The target is the META domain-containing protein from Demequina; the sequence shown may be one domain of it.

Target: MAVTTRWIAASAAGLVLMMSGCSSSTAPDPVGTWGAADNANPQLILSSDGTVTGTDGCNTLNGNWTLEGDTVEFGPFASTRMACPDVDTWLANAVSATIDFDAMHLMDSTGAQLGTLDKQES

Starting binder, a nanobody numbered straight along its chain: QVQLQESGGGLVQPGGSLRLSCSASGSTSSISSMGWYRQALGKQRELVANIFRSGNAIYIDSVKGRFTISRDNAKNMVYLQMNSLKPEDTAVYFCNAFVPSRGGRGPGDNYWGQGTQVTVSS

Predicted complex (target, then binder):
């Protein structure tokens, strides 16, 4: 004789939230600082608003990021134009990346890897 | 410092399958990822699939669901299982290995095999 009471609000909403959290728990999080904050070291800072700032060790880099499946897409960076003869500015050529735990693997427009930036704890 | 040898190419009908193999020798402990690239006549080399030391794999959209990359860590081997082959998959397939620089300060090094021909034709 108990009327079906409750099914409702609590269990359905809670399960949806839990399932959403669980299904994204292993997904990479691109947001953060990648690469050491040293002079001449390459670094990218990815913000939750979809912006990227950083340095290739010589020039400031600016751009945007999106997550397309498992790949972070930047497209070409905007860059300042200083000359730094002893710095390899390889990061300026990156157009995409993949994230593997605490490593960001940067790739050029052909998909060939350029280098790797480690996530920073800040 | 890393040598790569491909095998398993050949002629196959549309809808057929091939399995490419690549063995790595030399300084293999520094390899962070291995992958397959292809170059069709008159075109630039493009990524097909890459697998990282972690086991994460990436694929270009045109091969997703048809191709599977895998690795055998004990034998320093990487494989590309190609199913449901199409004439558009006709190309020379190159094995690639990537060795990152320490700390991301300089670019990493890409190593390439000599290539193996895959031809999909009736």

No binding result here comes from an experiment: every structure and every change in affinity is computed.

True or false: F52T + R105Y + G106S, one swap in CDR2 and two in CDR3, would boost the binder's affinity for the target.

Prediction: False; affinity drops a long way, and the starting design remains the parent. In the parent, the binder's Phe52 packs on the target's His105, Arg105 packs on Asn41, and the backbone of Gly106 hydrogen-bonds to Trp90. The mutant has no dependable modelled position, so its new contacts can't be read. Thr52 is smaller than phenylalanine and lacks its aromatic ring, which may matter, but three swaps made together can't be told apart.

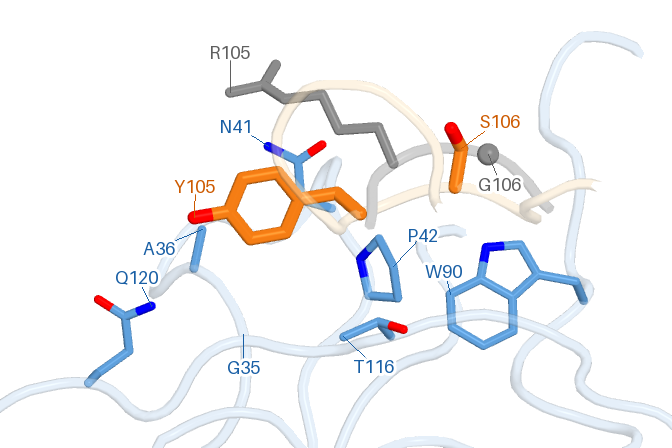
The R105Y and G106S swaps up close, old side chains in gray, new ones in orange and target residues, including Asn41, Trp90 and Thr116, in blue. The close-ups each come from a single predicted structure, whose polar contacts are dashed; the description keeps to bonds found in a majority of the models.

Does G106R, in CDR3, cost us anything in binding to the target?

Prediction: No, it gains binding, and this mutant becomes the parent. Gly106 has a backbone hydrogen bond to the target's Trp90. Arg106 gives that up and only grazes the same tryptophan, while its neighbor Arg105 now also packs on the target's Ala40. That is a modest change on paper, and the contacts don't really explain the gain.

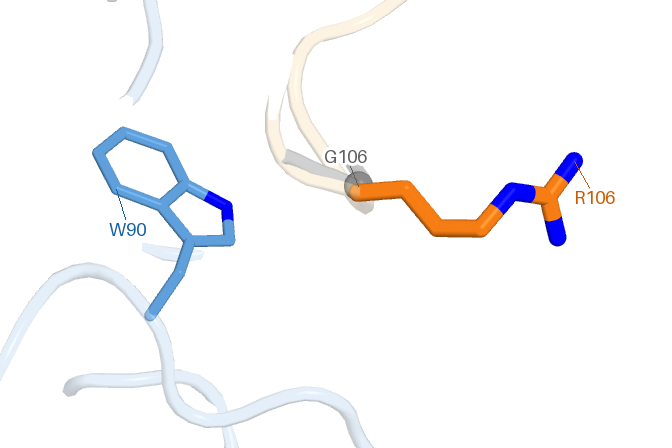
The G106R swap beside the target's Trp90.

Staying at that position, is binding better after R106F, or not?

Prediction: Not better; it's about the same, so the parent keeps Arg106. The arginine makes only slight contact with the target's Trp90. Phe106 packs on Asp88 instead. An aromatic ring gets little from a charged neighbor like aspartate, which may be why the extra contact brings no predicted benefit.

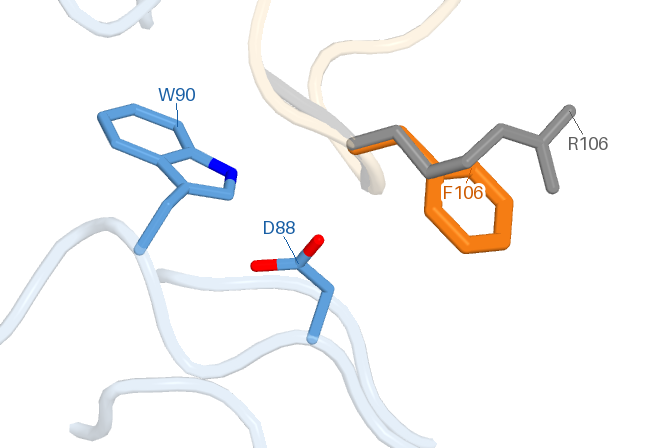
The R106F swap, with the target's Asp88 and Trp90.

True or false: P107N, one step along CDR3, would boost the binder's affinity for the target.

Prediction: False; affinity goes down, and the parent is unchanged. Pro107 packs on the target's Asp88 and Trp90. Asn107 keeps the packing on Trp90, adds Leu114, and makes a backbone hydrogen bond to Asp88, so locally it looks well placed. Elsewhere, though, the binder's Leu47 loses its backbone-to-backbone hydrogen bond with Thr110, and Arg105 no longer packs on Ala40. Those losses may outweigh the local gains.

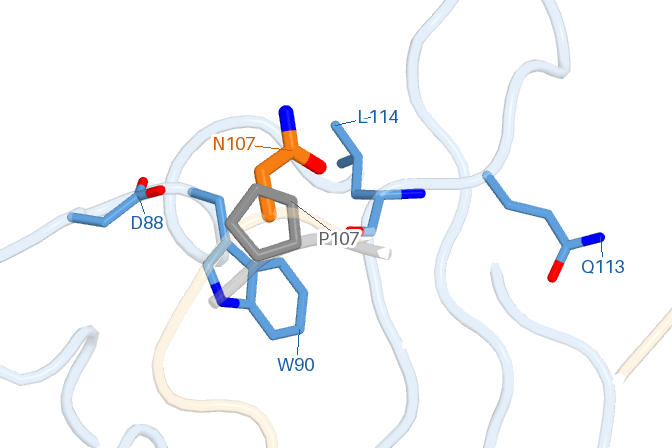
The P107N swap, with the target's Asp88, Trp90, Gln113 and Leu114.

Does N50D + R105Y + G108P, one swap in CDR2 and two in CDR3, cost us anything in binding to the target?

Prediction: Yes, a great deal of binding is lost, and the parent stays. Before the swaps, Asn50 only brushes the target's Gln113. Arg105 is much busier: it forms a salt bridge with Asp38, bonds and packs around Asn39, Ala40 and Asn41, and has a backbone hydrogen bond to Trp90. Gly108 pairs backbone to backbone with Leu114. The mutant can't be placed reliably. Proline is a poor choice where the backbone itself makes the bond, so G108P is a plausible culprit, though nothing here isolates it.

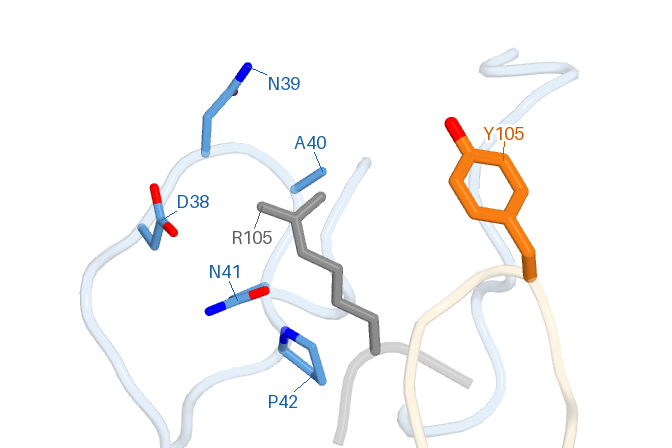
The R105Y swap, with the mutant laid onto the earlier design's pose near the target's Asp38, Asn39, Ala40, Asn41 and Pro42.

Is binding better after F98W + G104S + R106G, all in CDR3, or not?

Prediction: Not. It's worse, and the parent carries on. Phe98 packs on the target's Gln113 and Leu114; Trp98 packs on Gln113 and Gly115. Gly104 has a backbone hydrogen bond to Trp90, which Ser104 swaps for a glancing touch on Thr116. Gly106 does gain a backbone-to-backbone hydrogen bond with Thr116. But the whole binder shifts, and Tyr37, Leu47 and Ser54 each lose a contact. The larger tryptophan may help push it out of place, though the three swaps arrive together.

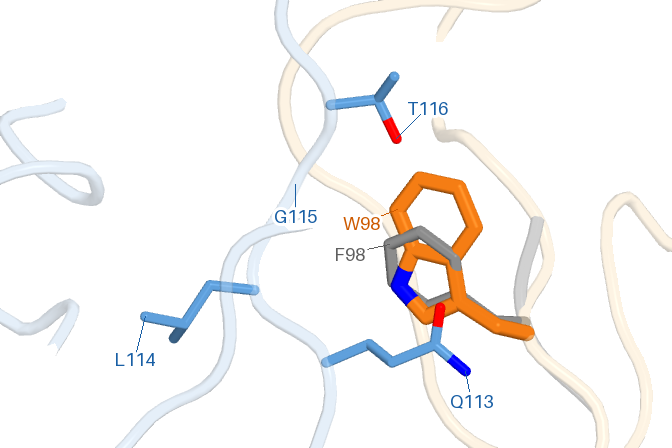
The F98W swap, with the target's Gln113, Leu114, Gly115 and Thr116.

True or false: F52N + N56E + P107W, two swaps in CDR2 and one in CDR3, would boost the binder's affinity for the target.

Prediction: False; affinity falls far, and the parent holds its place. In the parent, Phe52 packs on the target's His105, Asn56 hydrogen-bonds to Asp100, and Pro107 packs on Asp88 and Trp90. The mutant gives no trustworthy contacts to compare. One likely problem is charge: Glu56 would bring a negative group toward the negative Asp100. How much each swap contributes is unknown.

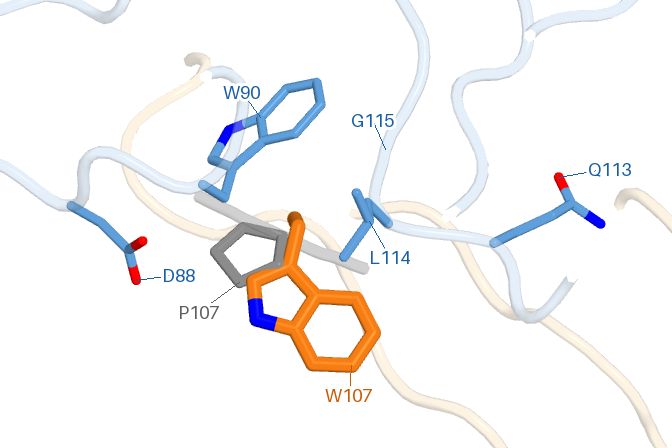
The P107W swap, with the mutant laid onto the earlier design's pose near the target's Asp88, Trp90 and Leu114.

Does N56I, on its own in CDR2, cost us anything in binding to the target?

Prediction: No, it gains binding, and the mutant becomes the new parent. Asn56 hydrogen-bonds to the target's Asp100. Ile56 can't do that with its side chain; it packs on Asp100 and Phe101 instead. A less polar side chain may simply suit a spot beside a phenylalanine better than asparagine's amide does.

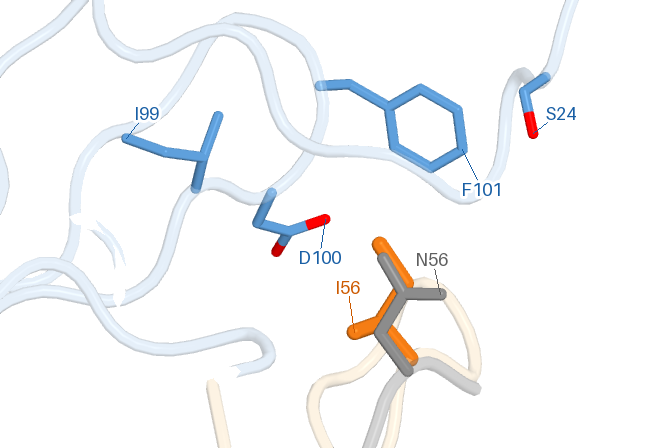
The N56I swap, with the target's Ile99, Asp100 and Phe101.

Is binding better after R105S, in CDR3, or not?

Prediction: Not. It's worse, so the parent keeps Arg105. That arginine hydrogen-bonds to the backbone of the target's Asn39, packs on Ala40 and Asn41, bonds to Asn41, and has a backbone hydrogen bond to Trp90. Ser105 only skims Asn41, Pro42, Asp88 and Trp90. Serine is short and uncharged, so it probably can't reach what arginine reaches from the same place.

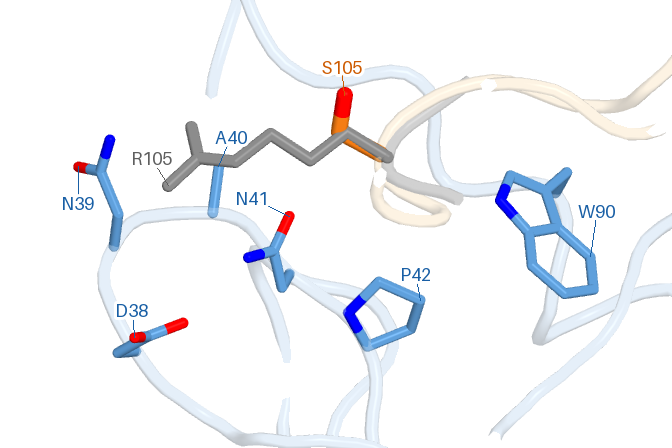
The R105S swap, with the target's Asp38, Asn39, Ala40, Asn41, Pro42 and Trp90.

True or false: I56T, back in CDR2, would boost the binder's affinity for the target.

Prediction: False; affinity stays about level, and the parent keeps Ile56. The isoleucine packs on the target's Asp100 and Phe101. Thr56 trades that for a hydrogen bond to Asp100, and Arg105 loses its backbone bond to Trp90. Asn56 made the same kind of bond to Asp100 and was predicted to be weaker than Ile56, so the bond alone doesn't settle the matter. Threonine is less polar than asparagine, which may be why it keeps up.

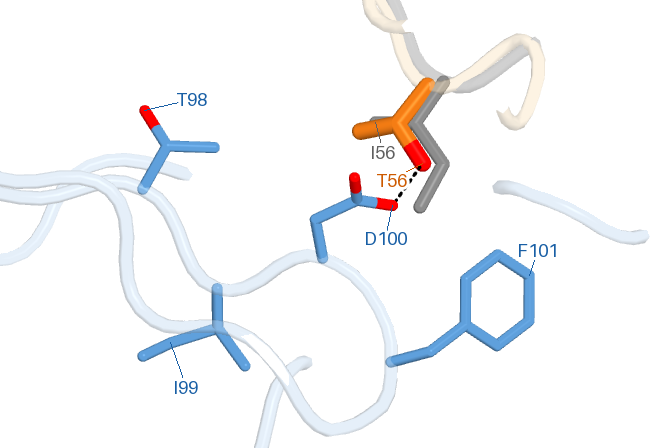
The I56T swap, with the target's Thr98, Ile99, Asp100 and Phe101.

Does R106I, in CDR3, cost us anything in binding to the target?

Prediction: No real cost; binding holds about level, and the parent stays as it is. Arg106 barely meets the target's Trp90, and Ile106 does little more, grazing Asp88 and Trp90. Arg105 loses its backbone hydrogen bond to Trp90 along the way. Since neither side chain at 106 has a firm hold on the target, it makes sense that exchanging them changes little.

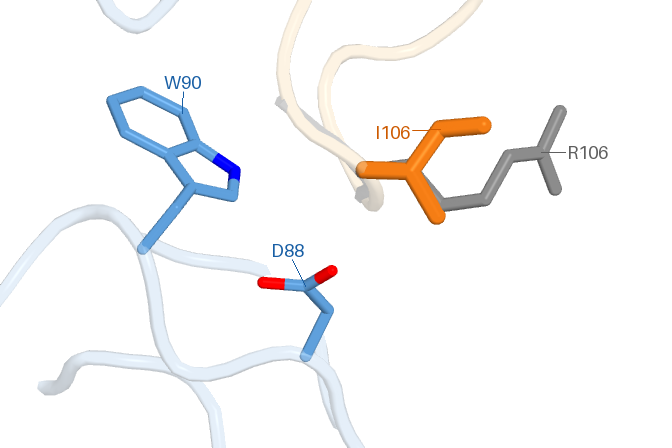
The R106I swap, with the target's Asp88 and Trp90.

Is binding better after A57I + R105S + R106G, one swap in CDR2 and two in CDR3, or not?

Prediction: Better, yes, and this mutant becomes the parent. Residue 57 has no steady contact with the target before or after. The change is in CDR3. Arg105 gives up its contacts around Asn39 to Asn41 and with Trp90, while Ser105 packs on the target's Leu117 and hydrogen-bonds to Asp118 through its backbone and also through its side chain. Gly106 pairs backbone to backbone with Thr116. Two small residues may let the loop lie close to this strand. R105S alone was predicted to hurt while Arg106 was present, so the serine's value seems to depend on its company, but A57I's share is untested.

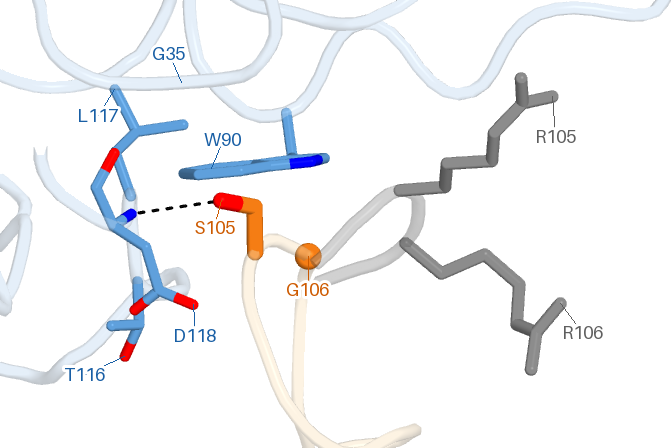
The R105S and R106G swaps, with the old binder laid onto the new pose near the target's Trp90, Thr116, Leu117 and Asp118.

True or false: F52L + G106Y + P107M, one swap in CDR2 and two in CDR3, would boost the binder's affinity for the target.

Prediction: False; affinity drops sharply, and the parent is kept. There, Phe52 packs on the target's His105 and Gln113, Gly106 has its backbone pairing with Thr116, and Pro107 packs on Trp90. The mutant can't be positioned with any assurance. Tyr106 puts a bulky side chain where glycine has none, which could disturb that pairing, but the blame can't be divided among the three.

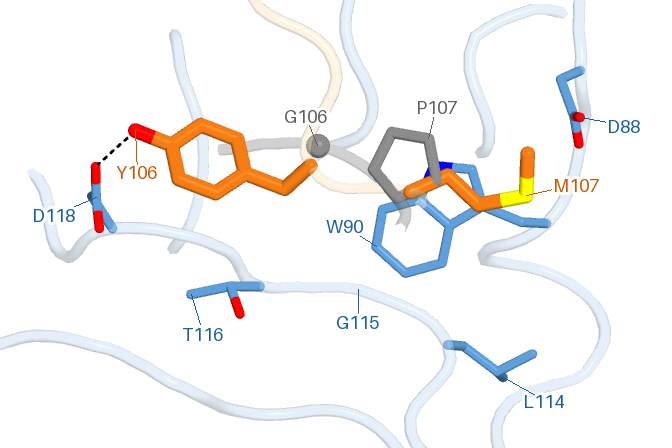
The G106Y and P107M swaps, with the target's Asp88, Trp90, Leu114 and Thr116.

Does G106N, alone in CDR3, cost us anything in binding to the target?

Prediction: Yes, binding is lost, and the parent keeps Gly106. The glycine's backbone-to-backbone bond with the target's Thr116 disappears, and Asn106 merely touches Asp88 and Trp90. Next door, Ser105 stops packing on Leu117 and loses its side chain's bond to the backbone of Asp118. Pro107 gains packing on Asp88, which doesn't make up for it. With Ser105 in place, even a medium-sized side chain at 106 may be too much.

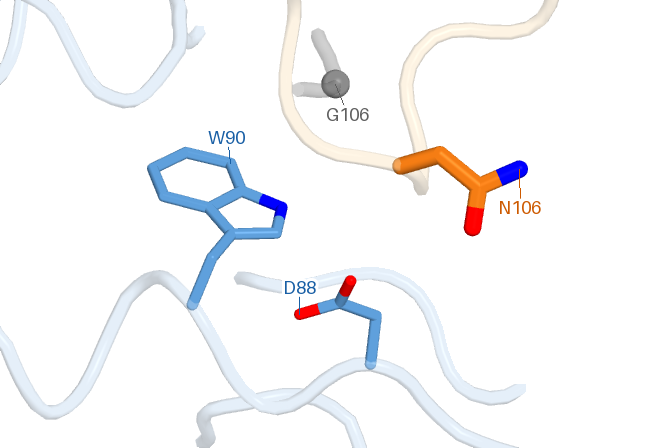
The G106N swap, with the old binder laid onto the new pose near the target's Asp88 and Trp90.

Is binding better after F52I, in CDR2, or not?

Prediction: Not. It's far worse, and the parent keeps Phe52. Ile52 still packs on the target's His105 but loses Gln113. Isoleucine is greasy too, so hydrophobicity alone isn't enough here; the size and aromatic ring of phenylalanine probably matter. This swap stands alone, so the large predicted loss belongs to it.

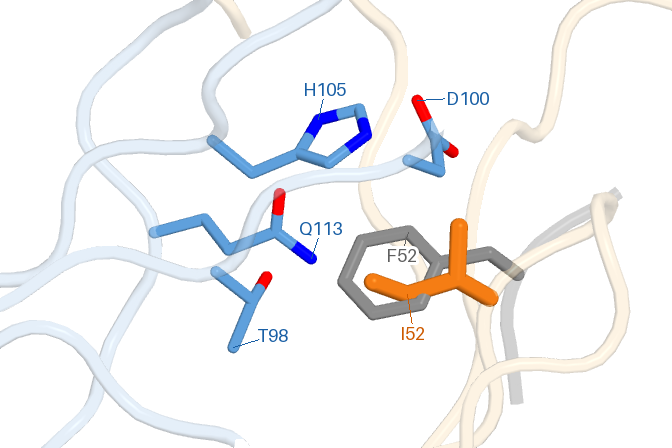
The F52I swap, with the target's Thr98, Asp100, His105 and Gln113.

True or false: S33Q + I56Y + S105Y, one swap in each CDR, would boost the binder's affinity for the target.

Prediction: False; affinity falls a long way, and the parent remains. Ser33's hydrogen bond to the target's Gln113 becomes mere packing. Tyr56 bonds to the backbone of Ile99 and packs on Ile99 and Asp100, but no longer on Phe101. Tyr105 packs on Ala103, Thr116, Leu117 and Asp118, yet both of Ser105's hydrogen bonds to Asp118 are gone. Phe52 also loses Gln113. Larger side chains find surface to cover but may displace better-fitting bonds; which swap does most harm is unclear.

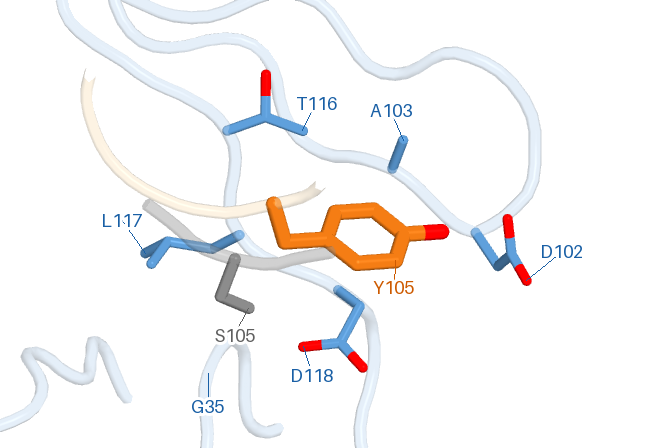
The S105Y swap, with the target's Ala103, Thr116, Leu117 and Asp118.

Does S54R + I56L + N110Y, two swaps in CDR2 and one in CDR3, cost us anything in binding to the target?

Prediction: Yes, heavily, and the parent is unchanged. Ser54 hydrogen-bonds to the target's Asp100, Ile56 packs on Asp100 and Phe101, and Asn110's side chain bonds to the backbone of Gln113. The mutant has no reliable modelled placement. Arg54 might be expected to like the negative Asp100, but any such attraction doesn't rescue the trio. Arginine and tyrosine are both much bigger than what they replace, so crowding is possible.

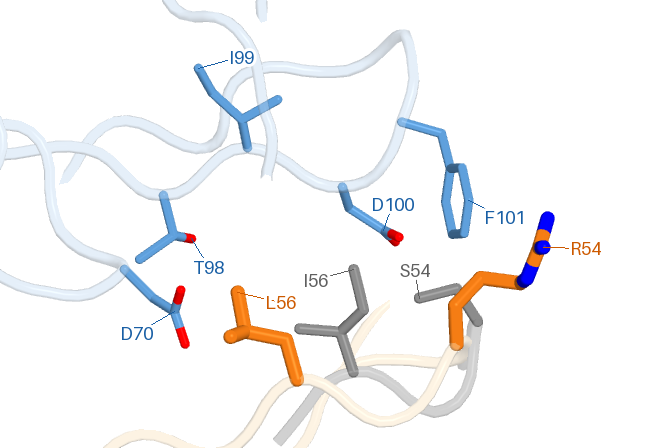
The S54R and I56L swaps, with the target's Asp70, Thr98, Ile99, Asp100 and Phe101.

The best design overall is therefore the A57I + R105S + R106G mutant, which also carries the earlier N56I. Position 106 is back to its original glycine, so it differs from the start at 56, 57 and 105, and it is predicted to bind far better.

Final binder: QVQLQESGGGLVQPGGSLRLSCSASGSTSSISSMGWYRQALGKQRELVANIFRSGIIIYIDSVKGRFTISRDNAKNMVYLQMNSLKPEDTAVYFCNAFVPSRGGSGPGDNYWGQGTQVTVSS

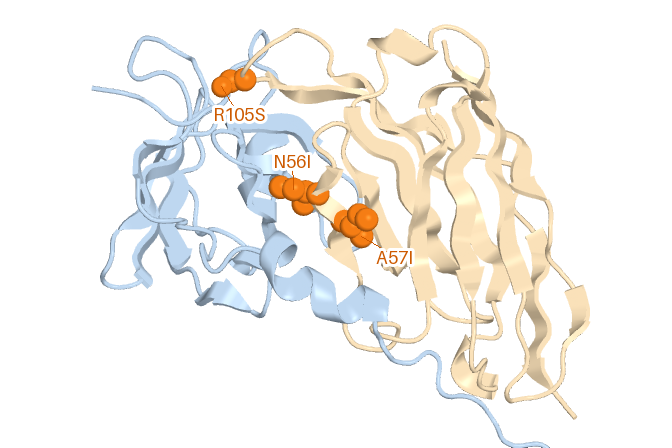
The whole final complex, target in pale blue and binder in pale orange, with the side chains that differ from the start as orange spheres.

So what does this target want from a binder? In CDR2, the predictions favor a large aromatic side chain at 52, against the target's His105 and Gln113. Phe52 is the clearest case: isoleucine alone loses badly, and every mutant that replaces the phenylalanine does poorly. At 56, beside Asp100 and Phe101, isoleucine or threonine is favored over asparagine. Glutamate, tyrosine and leucine appear there only in losing combinations, so their own effects are unknown, though a negative charge facing Asp100 looks unwise.

In CDR3, positions 105 and 106 are best treated as a pair. Serine followed by glycine suits the strand from Thr116 to Asp118, while serine followed by arginine does not. Once Ser105 is there, keep 106 free of a side chain. Keep the compact, nonpolar proline at 107 against Trp90, since asparagine alone is predicted to weaken binding.

The remaining advice is more tentative. Small or polar residues at 33, 54 and 110 hydrogen-bond to Gln113 and Asp100, Phe98 packs on Gln113 and Leu114, and Gly108 pairs with the backbone of Leu114. Swaps at these positions fail only in company, so keeping the originals is the cautious choice. Ile57 comes with the best design but has no steady contact, and its worth is still open. Above all, avoid adding bulk where the binder's backbone runs along the target's strand, and don't assume that more packing means a better predicted fit.